Biochemist: The target is a DUF1018 domain-containing protein, or possibly one domain of it: MTAKPLSPAQLKKIQTMFGKLGFEPEDKQGIISSLTNGRATSTKDITFDEAKYLINYLVGQAEPDKVTYQEQCRKVIGRIYRLSYEIGMSYGDTPEDKLMNCAKINKFCRERGAVKKNINEMNLQELKKTHKQFEAILQNNFDNAIRQLIRKSINQKVVMK

The starting design is a minibinder of 63 residues: SKKEERMEELEENYEEAALELIAILIDNPDKLSEEEIRAIKKALIDLYRSYRRQLRKVMRQRQ

Here is the predicted structure of the unmutated complex.
């Protein structure tokens, strides 16, 4: 089955970036050939996922600090998602589960979050603040679980004795 | 069901291991160093986090 082709918006973005960076046709062909393992030499022939990767690479050539910032944001988002499982907000691992998890996380952030935004609307500092909030929820849940376990243990000793 | 049995097994294993660590604290008042107490607390939270992650593999989204 043929992979999804790049979108018109992706094509326009890539062509703009190639122009901005001053790549010659031979350079473009080499990049496309390397990206596609020799399958293609024209930007029009790449897949959606290949175009996504290429756009990120070209942005990094033009604005290296911006790519580093985006990577930092992605890392914090990943930590938030991991914590969401540990605090009982997220479950499962199917694509449908991941969509529901994202919706639950975004709803929580908009309604109860320190930042009152969807995750994708947050800058790095807002993401870090949200991450700290999720860590605090985990710590509270853990503390409560330990108290309940200790109380359960004490009650069992009293009943048995 | 198999899912309910697995969840009960995970809870029981977690509670047993957590109580063993808690017992060390209770049975040795004022006998543990600050470093030993910190290590037990870290073990407890790591155990809890591991239990929570394993639980998500068994549980499904409602709806």
């Amino acid at each position: 089955m043929t992979a999804k082709p790049l979108s018109p918006a992706q094509l326009k973005k890539i062509q703009t970036m190639f122009g901005k960076l001053g790549f010659e046709p031979e350079d473009k062909q080499g990049i496309i050939s390397s990206l596609t393992n020799g399958r293609a030499t024209s930007t029009k022939d790449i897949t959606f996922d290949e175009a996504k990767y290429l756009i990120n690479y070209l942005v990094g050539q033009a604005e290296p600090d911006k790519v580093t910032y985006q990577e930092q944001c992605r890392k914090v988002i990943g930590r938030i998602y991991r914590l969401s499982y540990e605090i009982g907000m997220s479950y499962g691992d199917t694509p449908e589960d991941k969509l529901m998890n994202c919706a639950k996380i975004n709803k929580f952030c908009r309604e109860r979050g320190a930042v009152k935004k969807n995750i994708n609307e947050m800058n790095l500092q807002e993401l870090k603040k949200t991450h700290k909030q999720f860590e605090a929820i985990l710590q509270n849940n853990f503390d409560n679980a330990i108290r309940q376990l200790i109380r359960k243990s004490i009650n069992q000793k009293v009943v048995m004795k | 069901s198999k899912k309910e049995e697995r969840m009960e097994e995970l809870e029981e294993n977690y509670e047993e291991a957590a109580l063993e660590l808690i017992a060390i604290l209770i049975d040795n008042p004022d006998k543990l160093s600050e470093e030993e107490i910190r290590a037990i607390k870290k073990a407890l939270i790591d155990l809890y986090r591991s239990y929570r992650r394993q639980l998500r593999k068994v549980m499904r989204q409602r709806q």

How does it sit on the target?

Structural biologist: All the structures and binding effects here are predicted, and none is measured. The binder uses two helices. On its first, E15 and L19 lie against target L149, E15 forms a salt bridge with target K152, and I22 meets target I146 and I150.

On its second, L44 and I45 cover target F142, while Y48 nestles among target L138, N141, F142 and A145. Binder R49, R52 and R53 gather around target E86, and binder R56 rests on target Y85. Each round tests an edit against the parent sequence, meaning the best design so far.

Biochemist: How would you classify Y48D, in the binder's second helix: affinity-enhancing, affinity-reducing or neutral?

Structural biologist: Strongly affinity-reducing, by prediction. The tyrosine spans target L138, N141, F142 and A145, whereas the aspartate variant cannot be placed reliably. A short, charged side chain is probably a poor substitute for a ring on this mostly nonpolar patch.

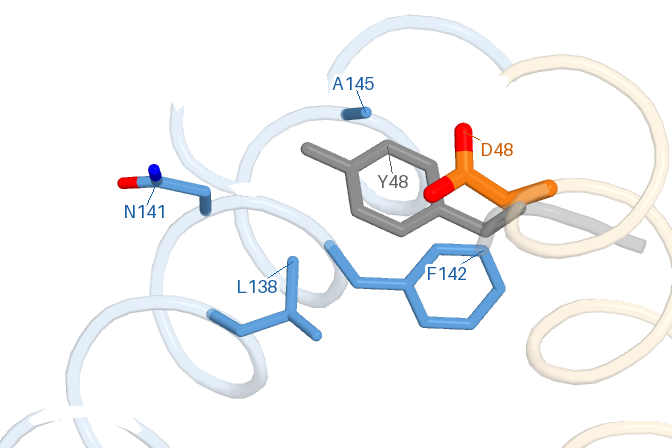
Binder edit Y48D, with the old side chain gray, the new one orange, and target L138, N141, F142 and A145 blue. Here and below, any dashes link polar atoms that lie close in one sampled model; the description keeps to bonds found in a majority of the models.

Biochemist: Tell me plainly whether R49H, next door, helps or harms binding.

Structural biologist: It harms predicted binding badly. Arginine lies against target L138 and E86 and forms a salt bridge with the latter. With histidine, no dependable binding arrangement emerges. Being shorter and mostly uncharged, it likely cannot do both jobs.

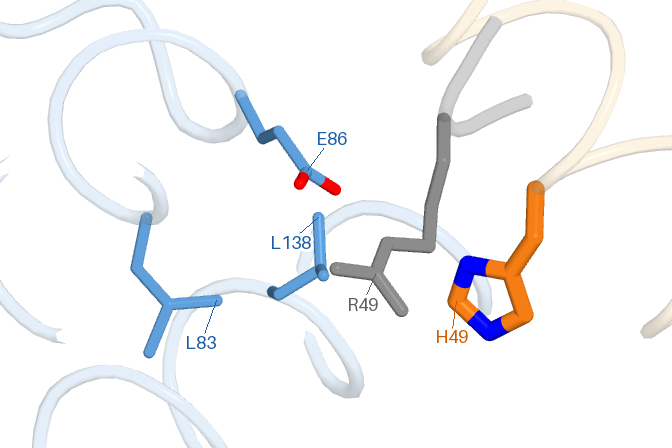
Binder edit R49H beside target L83, E86 and L138.

Biochemist: Is the effect of R49N on affinity positive, negative or null?

Structural biologist: Negative in the predictions, by a wide margin, and the binder's placement is again uncertain. Asparagine can form hydrogen bonds, but polarity alone seems unable to replace arginine's charge at target E86 and its reach to L138.

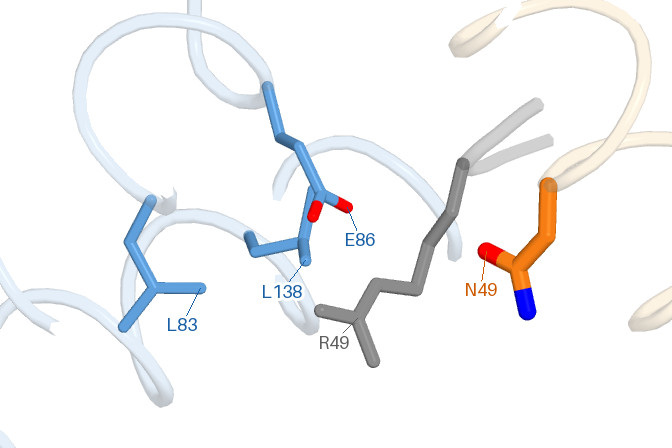
Binder edit R49N beside target L83, E86 and L138.

Biochemist: Does R53H, a turn further along, leave the target bound more firmly than the parent sequence does?

Structural biologist: No, less firmly, as modelled. Binder R53 also forms a salt bridge with target E86, despite lying near the positive target R82. The histidine variant has no trustworthy fit, so I can only infer that losing the bridge outweighs any relief from repulsion.

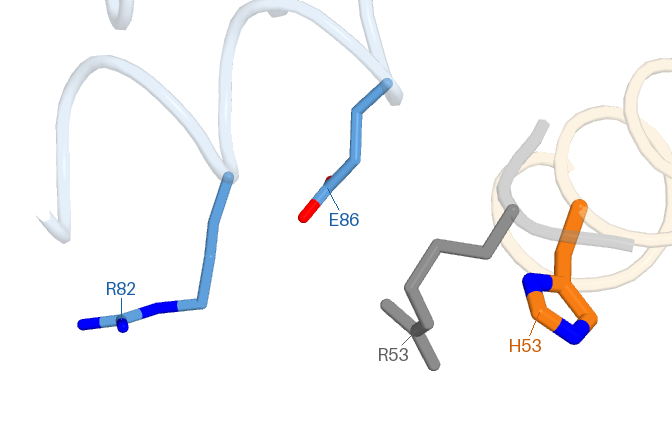
Binder edit R53H with target R82 and E86.

Biochemist: Does R53Q give better affinity than the parent sequence has?

Structural biologist: No, poorer predicted affinity. Glutamine still touches target E86 but cannot form the salt bridge, and binder R52 stops packing against E86. A new contact between binder Y14 and target L149 apparently does not compensate. Both replacements suggest that charge matters at position 53.

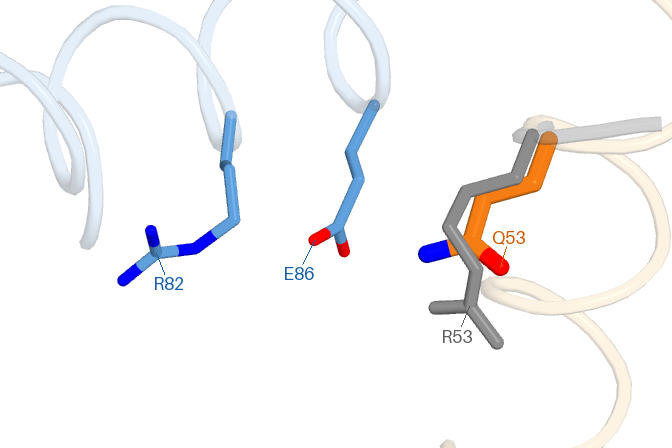
Binder edit R53Q with target R82 and E86.

Biochemist: Is the L44F variant, edited earlier in that helix, a stronger binder?

Structural biologist: No, it is predicted to be far weaker. Leucine sits against target F142, while phenylalanine leaves the docking unresolved. Both are hydrophobic, so the larger, rigid ring may simply not fit. The starting design remains the parent sequence.

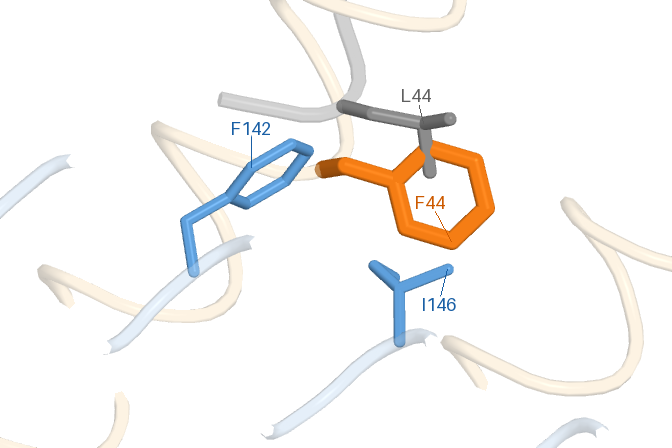
Binder edit L44F near target F142 and I146.

Biochemist: Would you class the neighbouring I45L as enhancing affinity, reducing it or neutral?

Structural biologist: Affinity-enhancing in the predictions, so it enters the parent sequence. Both side chains contact target F142, and the contacts alone do not explain the gain. Leucine branches further from the backbone and generally favors helices more, which may improve the fit or steady the helix.

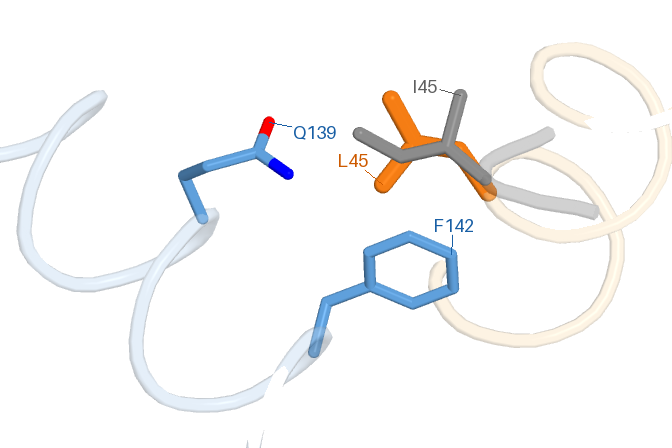
Binder edit I45L near target Q139 and F142.

Biochemist: Does K57Q, late in the second helix, help or harm?

Structural biologist: It harms computed binding. Lysine has no consistent partner on the target at this stage, and glutamine only grazes target Y85 and G92. The edit removes a positive charge, but these contacts offer no clear reason for the loss.

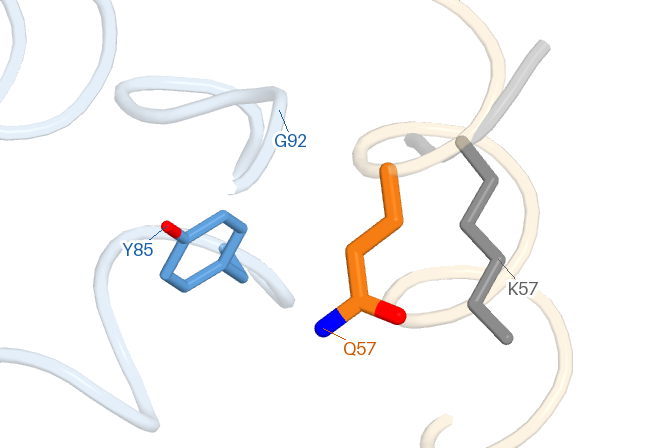
Binder edit K57Q with target Y85 and G92.

Biochemist: Is the effect of L21Y, in the first helix, positive, negative or null?

Structural biologist: Positive for predicted affinity, and it is carried forward with I45L. Neither leucine nor tyrosine here keeps contact with the target. Elsewhere, binder R56 gains a hydrogen bond to the backbone of target G88. The benefit may be indirect, though its route is unclear.

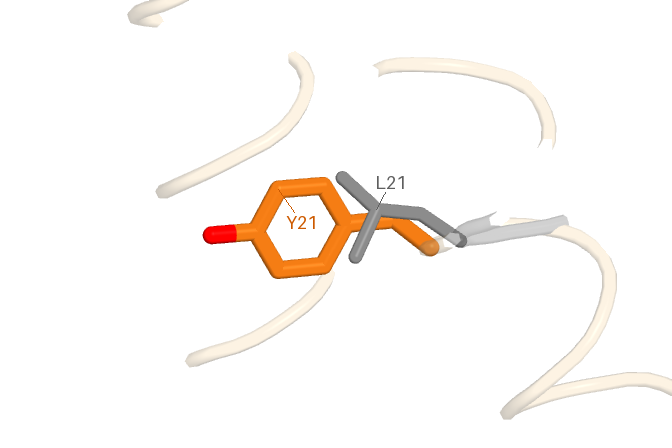
Binder edit L21Y, with no target residue near enough to be drawn.

Biochemist: I'm curious whether R52M, back in the second helix, holds the target more firmly.

Structural biologist: No, about as firmly in the model, so the parent sequence keeps R52. Methionine preserves the packing against target E86 but loses the hydrogen bond to its backbone. Meanwhile, binder R56 moves its hydrogen bond from the backbone of target G88 to that of Y85, and binder R62 meets target Y91. Either the charge at 52 is dispensable or those adjustments offset its loss.

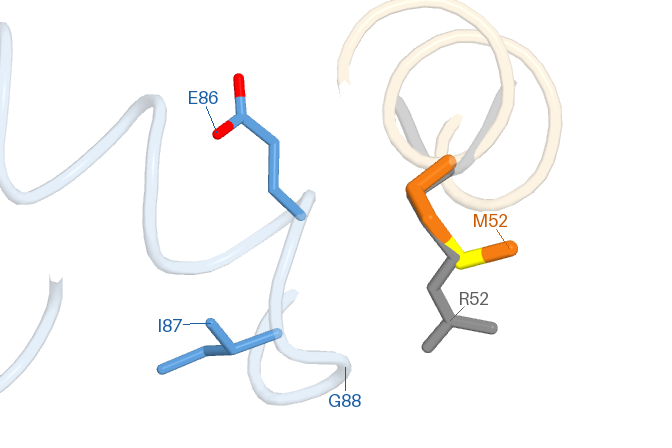
Binder edit R52M beside target E86, I87 and G88.

Biochemist: Does M59I, in the loop after that helix, give better affinity?

Structural biologist: No, the expected affinity is poorer. The backbone of binder M59 forms a hydrogen bond with that of target G92, whereas isoleucine keeps no lasting contact. Branching close to the backbone may disfavor the loop shape that permits this bond.

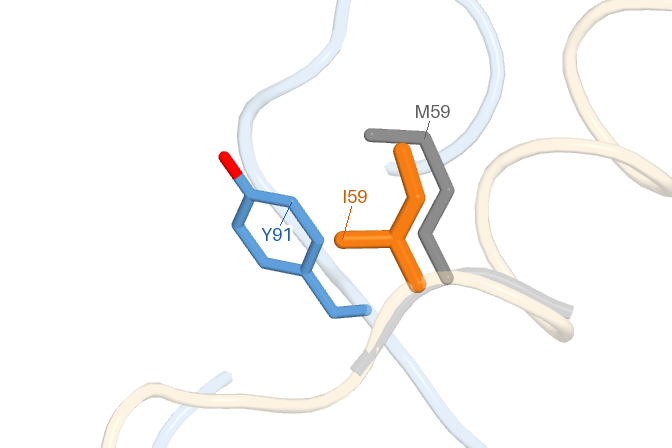
Binder edit M59I near target Y91.

Biochemist: Is the R49E variant a stronger binder than the parent sequence?

Structural biologist: No, much weaker by prediction, with no credible placement on the target. Arginine pairs with target E86 and leans on L138. Glutamate reverses the charge, presumably turning attraction to E86 into repulsion, although the uncharged replacements suggest that losing arginine is costly enough by itself.

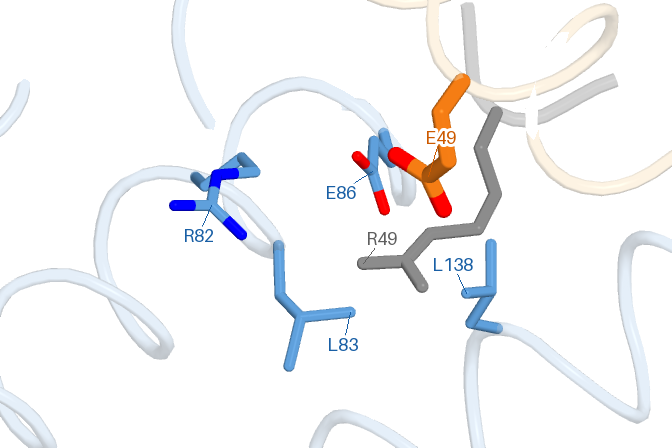
Binder edit R49E, laid onto the earlier design's pose, with target R82, L83, E86 and L138.

Biochemist: How would you classify R56Y, near the end of the second helix?

Structural biologist: Affinity-reducing, as computed. Tyrosine retains arginine's contacts with target G88 and Y91, and the backbone hydrogen bond with G92. It gives up the packing against target Y85 and the hydrogen bond to the G88 backbone, while binder I22 picks up target L149. A stiff ring may follow this target loop less well than a flexible chain.

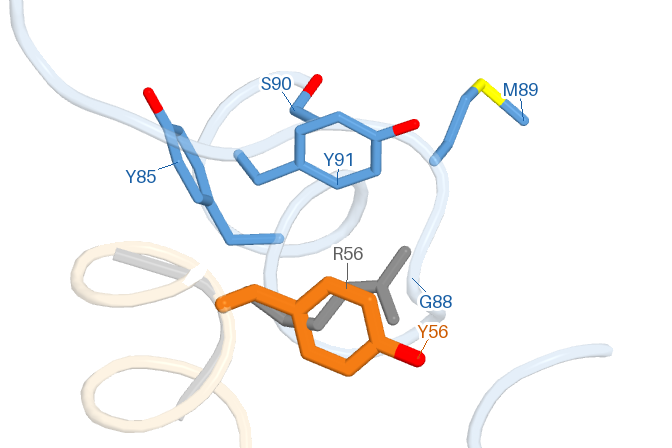
Binder edit R56Y with target Y85, G88, M89, S90 and Y91.

Biochemist: And does R56Q help or harm?

Structural biologist: It helps predicted binding and joins the parent sequence. Glutamine keeps the contacts with target Y85, G88 and Y91 and the backbone bond with G92, and trades the hydrogen bond to the G88 backbone for one to the S90 backbone. Since tyrosine also removes the charge, the advantage more likely comes from this polar fit and from staying against Y85.

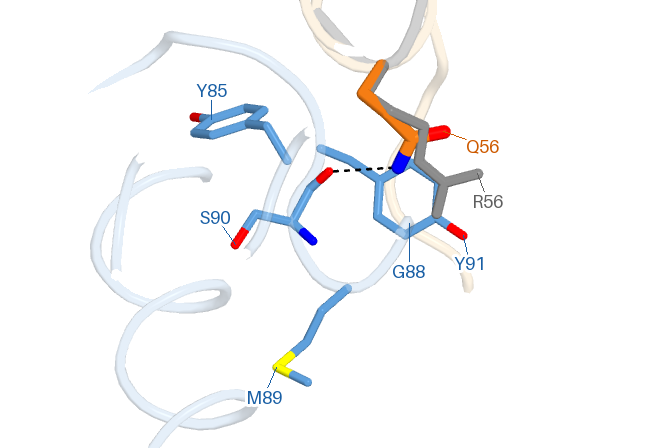
Binder edit R56Q with target Y85, G88, M89, S90 and Y91.

Biochemist: Does Y48R have a positive, negative or null effect?

Structural biologist: A sharply negative one on modelled affinity. Tyrosine's seat on target L138, N141, F142 and A145 gives way to an uncertain arrangement. With both aspartate and arginine faring so poorly, this patch appears to prefer an uncharged ring to either charge.

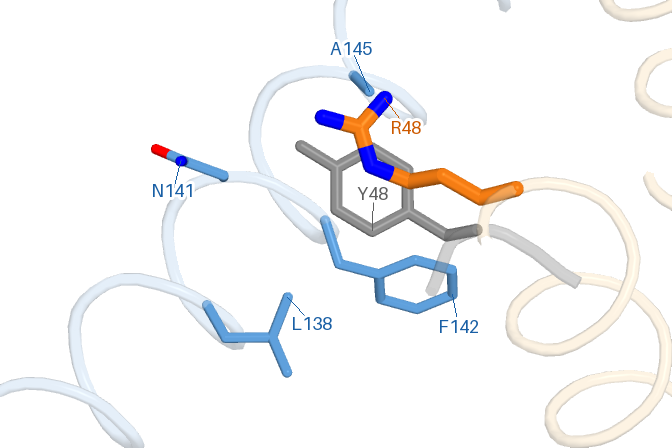
Binder edit Y48R among target L138, N141, F142 and A145.

Biochemist: Does M59R leave the target bound more firmly?

Structural biologist: No, it is predicted to bind about as firmly, and M59 stays. In the current parent sequence, methionine lies against target Y91, and arginine does likewise. Taken with the isoleucine result, this suggests that a long, flexible side chain matters more here than charge.

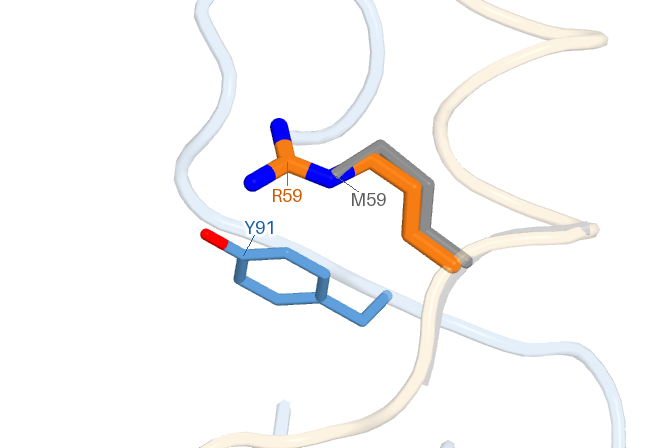
Binder edit M59R near target Y91.

Biochemist: Does R49H give better affinity when made in the current parent sequence?

Structural biologist: No, far poorer predicted affinity once more. Arginine still supplies the salt bridge to target E86 and the contact with L138, and the histidine variant again lacks a reliable placement. The edits adopted elsewhere do not appear to lessen the need for R49.

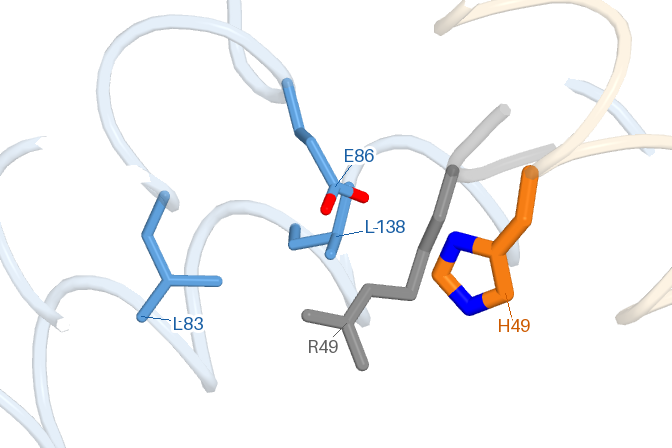
Binder edit R49H with target L83, E86 and L138.

Biochemist: Which design comes out best overall?

Structural biologist: The one carrying L21Y, I45L and R56Q: SKKEERMEELEENYEEAALEYIAILIDNPDKLSEEEIRAIKKALLDLYRSYRRQLQKVMRQRQ

It is predicted to bind far better than the starting design, with a confidently modelled interface. The original hydrophobic contacts persist, and the binder's far end is more engaged. Binder K57 now rests on target Y85. Binder Q61 touches target Y91 and M100, and forms hydrogen bonds with N101, K104 and the backbones of Y91 and D97.

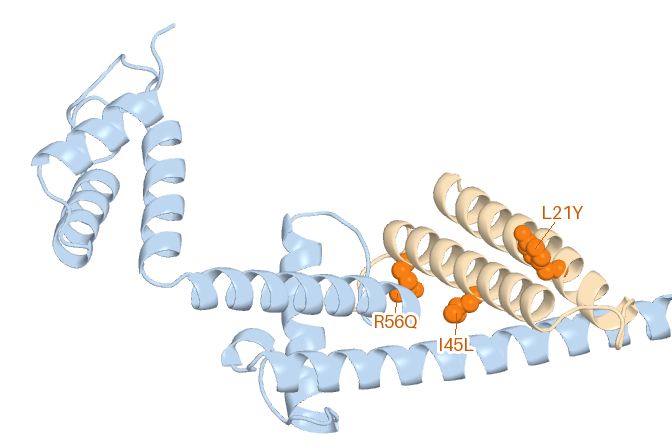
The whole final complex, with the target pale blue, the binder pale orange and the side chains that differ from the start as orange spheres.

Biochemist: So what does this target want from a binder?

Structural biologist: The predictions favor a closely fitted nonpolar surface around target F142, with leucines at binder positions 44 and 45 and tyrosine at 48. They favor arginines at 49 and 53 to pair with target E86, especially at 49, while 52 tolerates methionine. Along the target loop from G88 to G92, they prefer glutamine at binder position 56 and a long, flexible side chain at 59. Binder Y21 and K57 are also favored, for less clear reasons. Binder E15, L19 and I22 meet the target helix around L149, though no edit tests them.

The predictions argue against aspartate or arginine at binder position 48, phenylalanine at 44, tyrosine at 56, isoleucine at 59, and giving up either salt bridge to target E86.